Q: What surface of the target does the binder cover?

A: The target is a putative ester cyclase from Kribbella. The binder lays two helices across a patch made of a helix, neighbouring loops and several strands, where hydrophobic and charged side chains mingle. The structures and the direction of each binding change are computed, and no measurement confirms them.

Q: The target sequence is MDHETAEDFYRRYMERCNAHRFDELDEFVHQDVRINDEPAGLDQYAAGLRAMVAPFVDYRWQVLELLVDGDRLAARFNDTGVLRDGRKLETQEFAVYHLDDGKIAEVRGVWVKADTSVLNQLDDA

The starting binder, our first template, is RMSAESVERMFRRMLSGLKDQFISQVDEDPEKAEEDYDLAEVVARAWARHLAEYSDDDDDPEALRRLTEEFLAELREEIERRRR

In silico complex, binder last:
């Protein structure tokens, strides 16, 4: 899959996720998708996404970077969740994907720990 | 429906990510540690309630609550460690 095709695929996939249309992921995700190195399947993947967003009146993945290398994608997000009482959770997430025949066959995702060491290690310090 | 084992494994992974986020936030701004704890508690308890709906085991809601309390105790210890 060339780079422009992968970017279009991923944009459409993320639009579907941000619409919370988790019953409509079969266009992008294999029925036998593996999640975080475990066999899972599309139904379990959708259930996990529903559970993840459920506490929030709004949850959005904002893609900050997308890297493409053949049938592998890596994305970095800023995730924003808004609770019913108005409080917000904001975190970064990385996800790595392996595509098979134009659909996601494997996904690994983690919320990223913020690292302040760069701010404390100024070049002239 | 999912097996209780799968639900609990999913929950543990979600809690692990939330713990890492919590630790990062407390390290960046220790003065907000109690606010960060309260947020993590709300999220974790909500996740436990929603995940219980997917389990095929009537005892799984209690197991998810126990995992939640263990998680919250770990967060409390992280706060206390930084005060010592």

Every swap is in the binder. What does D20E/W47L do?

A: Predicted binding is sharply reduced, and the variant has no reliable placement. In the template, W47 on helix 2 lies against target M52, P55 and W111 and hydrogen-bonds to the M52 backbone. Leucine lacks both the broad ring and its NH donor. That probably matters more than lengthening D20, which only grazes target K113 from helix 1.

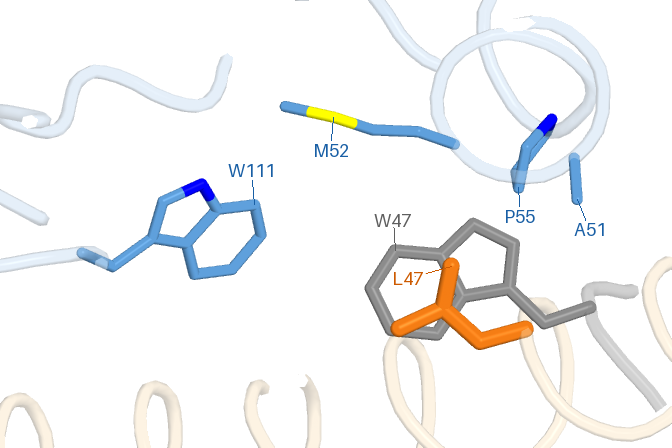
W47L beside target M52, P55 and W111, with the old side chain gray, the new one orange and the target's residues blue. Throughout, dashed lines are the polar contacts of just the one model drawn; the text follows the consensus of the predictions, so the two can differ.

Q: And V42Q/H50F?

A: Predicted binding is again greatly reduced, with no convincing pose. Both sites are on helix 2, where V42 meets target L83 and H50 meets target A54. One swap adds polarity and the other a larger, nonpolar ring, but their effects cannot be separated.

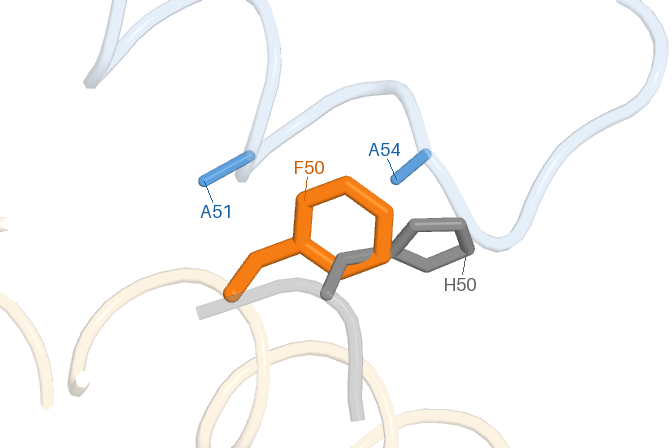
H50F near target A51 and A54.

Q: What about D38E/W47Y?

A: Predicted binding is much reduced, and the docking is uncertain. D38, on helix 2, only brushes target R87. Tyrosine keeps position 47 aromatic, but its differently shaped ring and hydroxyl may not reproduce tryptophan's packing and backbone bond.

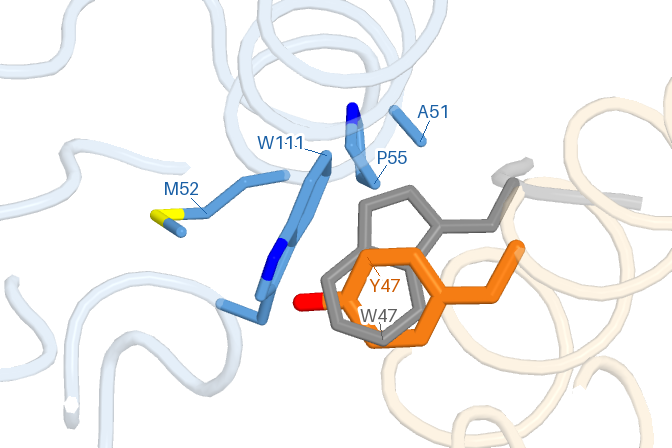
W47Y with target M52, P55 and W111.

Q: How does V42E/H50S fare?

A: Predicted binding is improved, and this becomes the template. E42 trades valine's contact with target L83 for a salt bridge to target R87, despite the like charge of target D85 nearby. The small S50 rests on target A51 instead of A54. Charge pairing, a closer fit or both could account for the gain.

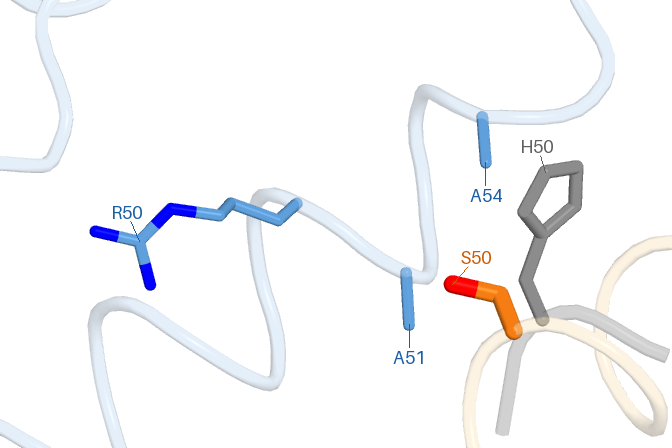
H50S among target R50, A51 and A54.

Q: From there, what does E42N/W47N do?

A: Predicted binding is heavily reduced, and no dependable pose emerges. Neutral N42 cannot form the salt bridge to target R87, while N47 offers a small polar amide where a large ring covered target M52, P55 and W111.

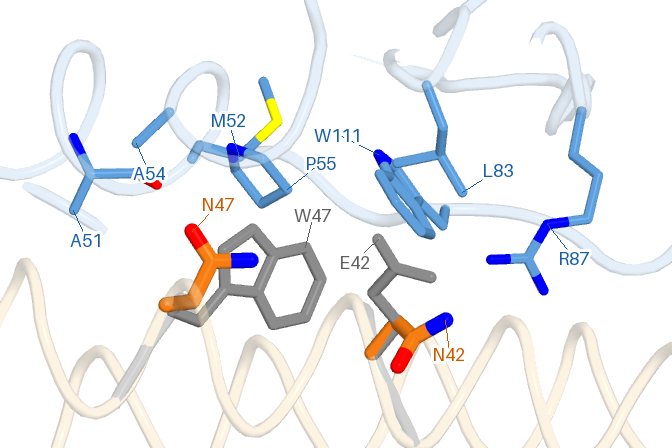
W47N/E42N laid onto the template's pose, with target M52, P55, L83, R87 and W111.

Q: What happens with M2F/L18M?

A: Predicted binding is strongly reduced. In the binder's opening loop, F2 extends methionine's contact with target Q44 to D43 and A47. On helix 1, L18 lightly touches target L89 and W111, and M18 keeps only the latter. These contacts do not explain so large a drop.

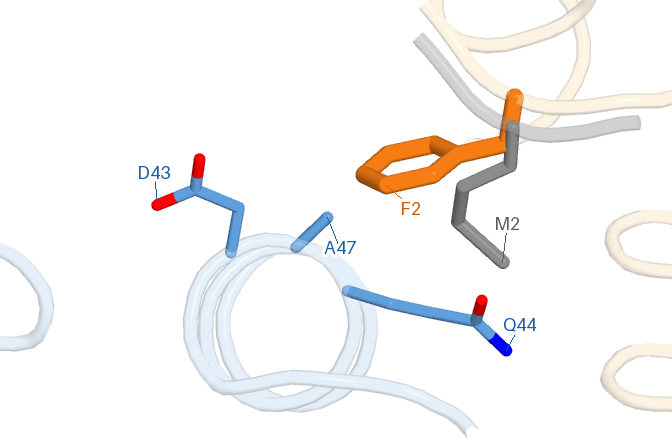
M2F against target D43, Q44 and A47.

Q: And L18F/S24E?

A: Predicted binding is reduced by a wide margin. F18 sits more firmly on target L89 but loses the light touch on W111. E24, further along helix 1, meets target K113 as serine does, without forming a salt bridge. The added bulk may fit poorly, though the contacts show no clear cause.

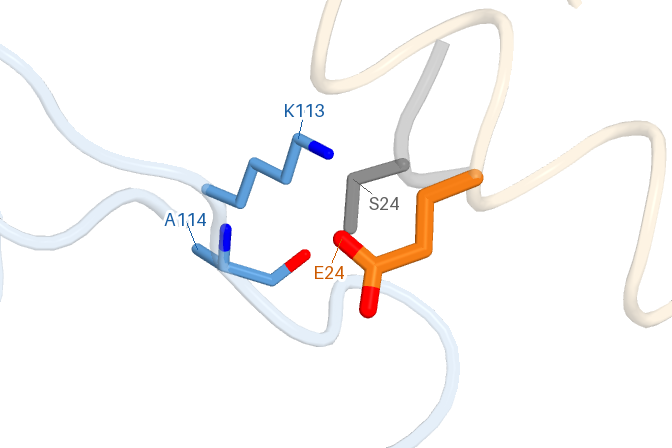
S24E near target K113 and A114.

Q: What of M10L/S24V?

A: Predicted binding is greatly reduced, and both helix 1 sites lose contact. M10 lies on target Q44 and G48, whereas L10 only skims G48. V24 lets go of target K113. Glycine leaves a shallow surface, which flexible methionine may follow better than branched leucine.

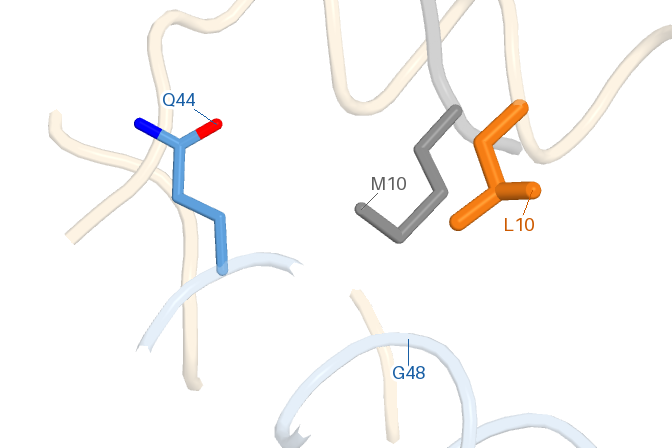
M10L with target Q44 and G48.

Q: How about M10K/E28K?

A: Predicted binding is sharply reduced. K10 keeps target G48 but loses Q44, and position 28 on helix 1 has no lasting contact either way. Elsewhere, binder S24 leaves target K113 and binder W47 leaves target W111. New packing on target L89 and A51 apparently fails to compensate.

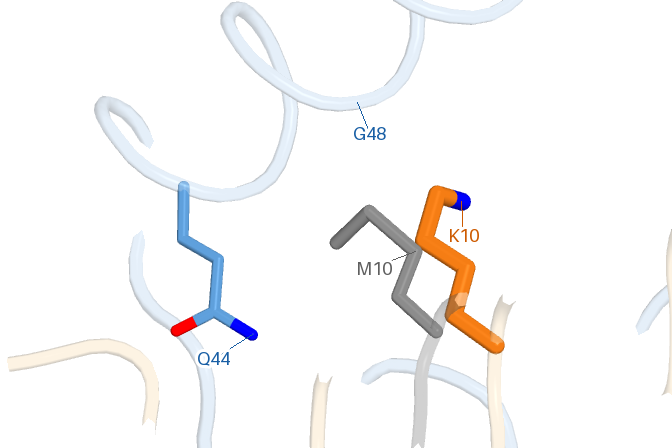
M10K beside target Q44 and G48.

Q: What does E28R/E42V give?

A: Predicted binding is reduced. R28 just reaches target A114 and T116. V42 gives up the salt bridge and merely grazes target L83 and R87, although binder V43 picks up L83. The lost charge pair is a plausible cause.

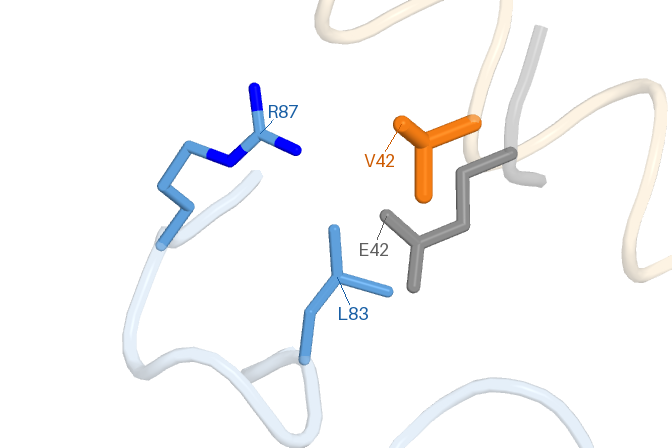
E42V near target L83 and R87.

Q: And V43T/A46Q?

A: Predicted binding is far reduced, with no trustworthy pose. These helix 2 residues face a hydrophobic target loop, V43 on F56 and A46 on P55. Threonine puts a hydroxyl in place of a methyl, and glutamine is both longer and polar, so either could disturb that fit.

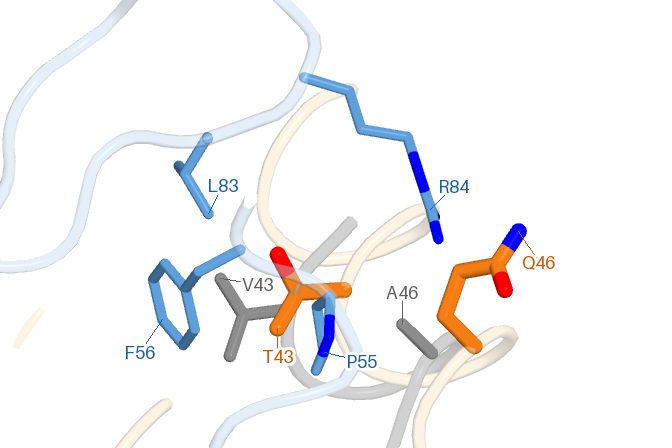
V43T/A46Q with target P55, F56, L83 and R84.

Q: What follows from S24R/Y54L?

A: Predicted binding is reduced. R24 shifts from target K113 to A114, perhaps because the positive charges repel. L54, on helix 2, keeps tyrosine's contact with target A47. Binder Q21 gains packing on target L89, but the template stays as it is.

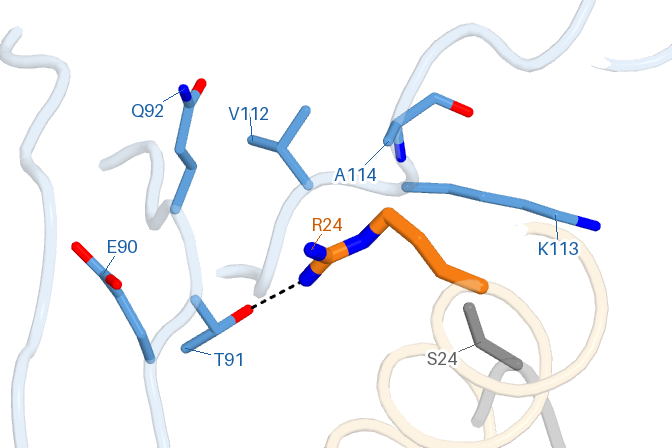
S24R near target V112, K113 and A114.

Q: How does L18E/Y54F turn out?

A: Predicted binding is steeply reduced, and the placement becomes uncertain. E18 would bring a charge near hydrophobic target L89 and W111, which seems the likelier problem. F54 only removes the hydroxyl from the ring that lies on target A47.

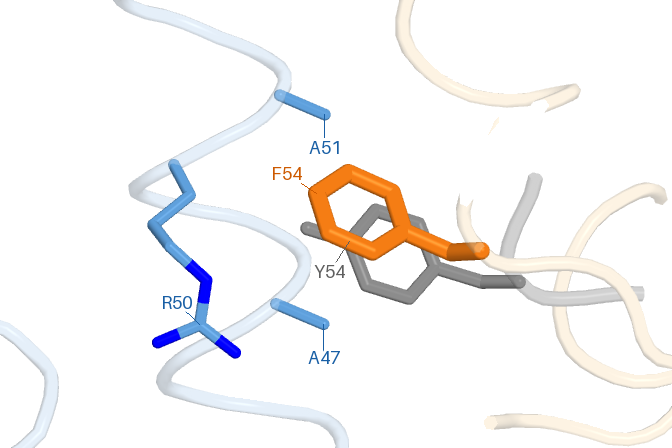
Y54F beside target A47, R50 and A51.

Q: What about R13M/L39M?

A: Predicted binding is much reduced. M13, on helix 1, still meets target N36, and M39, on helix 2, spreads from target L83 to R87 and L89. The contacts leave the loss unexplained, though removing arginine's charge near target E38 may contribute.

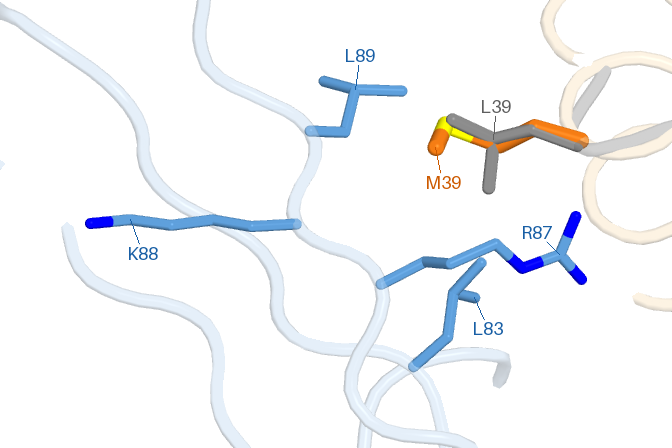
L39M among target L83, R87, K88 and L89.

Q: And R13V/E42V?

A: Predicted binding is greatly reduced. The short V13 hardly reaches target N36, and V42 again forfeits the salt bridge to target R87, while binder Q21 gains target L89. The drop exceeds that of E28R/E42V, which suggests that R13 matters.

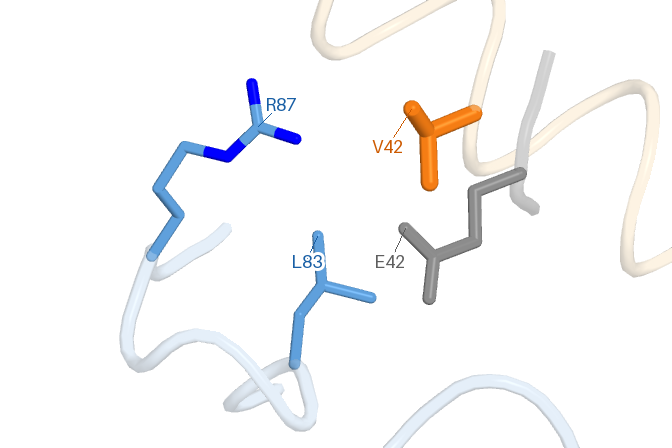
E42V with target L83 and R87.

Q: What does A46G/Y54E do?

A: Predicted binding is improved, so both swaps join the template. E54 keeps target A47 and adds a salt bridge to target R50, while G46 eases off target P55. Binder S50 now hydrogen-bonds to the target A51 backbone, binder M2 reaches target A47, and binder E42 packs against target L83. The new charge pair and a reseated helix may both help.

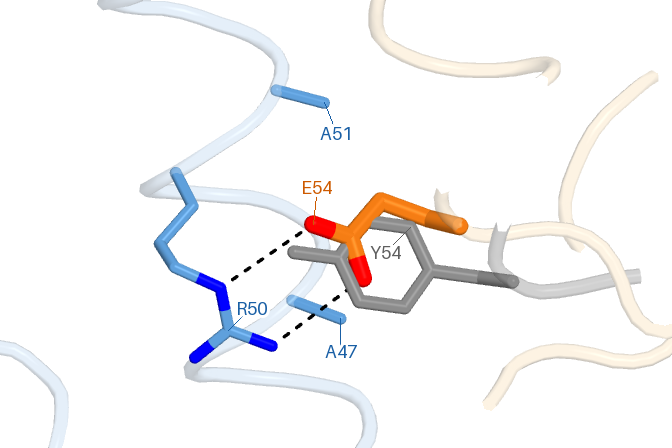
Y54E with target A47, R50 and A51.

Q: On that template, how does L39Q/E54W fare?

A: Predicted binding is strongly reduced. Q39 keeps target L83 and adds L89, placing a polar amide among leucines. W54 covers target A47 and R50 but cannot form the salt bridge. Although binder M10 gains target Q44, the backbone bond from binder S50 and the contact of binder M2 with target A47 both disappear.

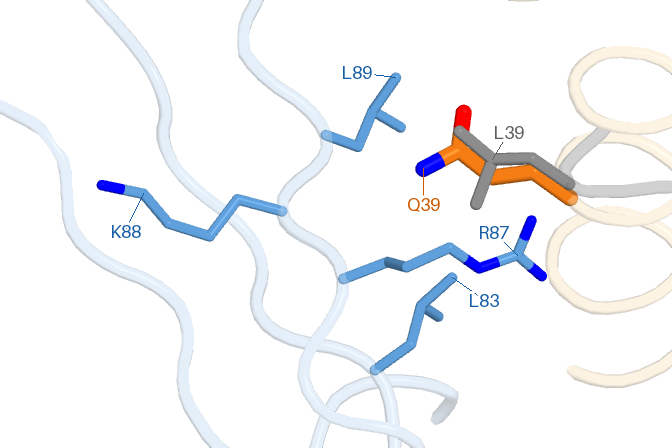
L39Q near target L83, R87, K88 and L89.

Q: And R9H/E42W?

A: Predicted binding is sharply reduced, with no credible docking. R9, on helix 1, lies against target E38, and histidine is shorter and mostly neutral. W42 would put a bulky ring where glutamate meets target L83 and pairs with R87. Either could be responsible.

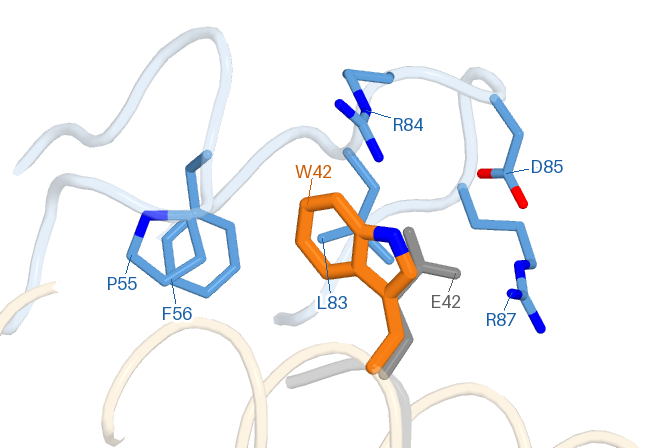
E42W near target L83, D85 and R87.

Q: What happens with M2L/L51A?

A: Predicted binding is improved, and both swaps are kept. L2 adds target D43 to Q44 and A47, while binder A51, on helix 2, only brushes target A51, where leucine packed. Binder S6 gains a backbone hydrogen bond to target Q44, and binder M10 settles on target Q44 and A47. In exchange, binder R13 leaves target N36, binder L39 leaves target L83, and binder Q21 loses its bond to target T91. Trimming position 51 may let helix 1 seat differently, but neither swap is isolated.

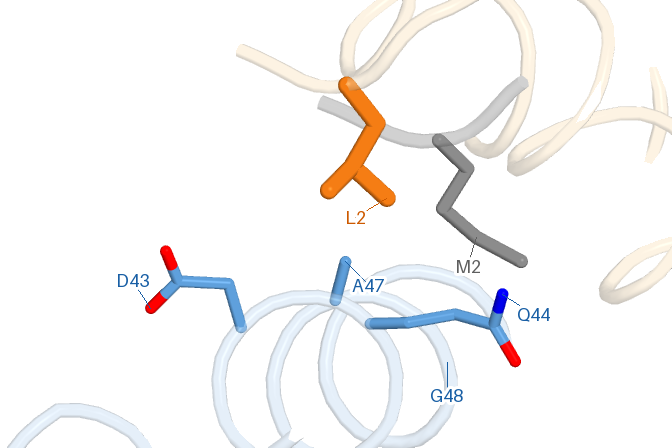
M2L against target D43, Q44, A47 and G48.

Q: Which design is best overall?

A: That last variant, carrying M2L/V42E/A46G/H50S/L51A/Y54E. Its predicted binding is greatly improved over the start, and its modelled interface is confident.

Its sequence is RLSAESVERMFRRMLSGLKDQFISQVDEDPEKAEEDYDLAEEVARGWARSAAEESDDDDDPEALRRLTEEFLAELREEIERRRR

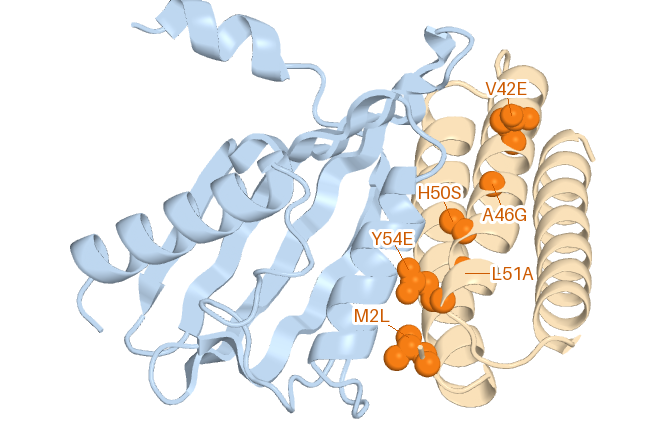
The final complex, with the target pale blue, the binder pale orange and the side chains that differ from the start as orange spheres.

Q: So what does this target want from a binder?

A: Swaps always come in pairs here, so single-site preferences are inferences. The predictions favor a hydrophobic centre, with binder W47 on target M52, P55 and W111, donating a hydrogen bond to the M52 backbone. Around it, binder M10 and M14 cover the target helix, and binder L18, L39 and V43 gather on target L89. Binder L2 caps one end at target D43, Q44 and A47.

At the rim they favor complementary polar groups: binder E54 with target R50, binder R13 with target E38, and binder Q21 and S24 bonding to the backbone of the target strands. Glutamate also suits binder position 42, although its salt bridge to target R87 is absent from the final model. Small side chains suit binder positions 46, 50 and 51, facing the target helix and loop.

They disfavor replacing binder W47, M10 or R13, putting polar groups on the hydrophobic patch, and adding bulk at binder positions 24, 42, 46 or 50. Extra contacts alone do not reliably improve predicted binding.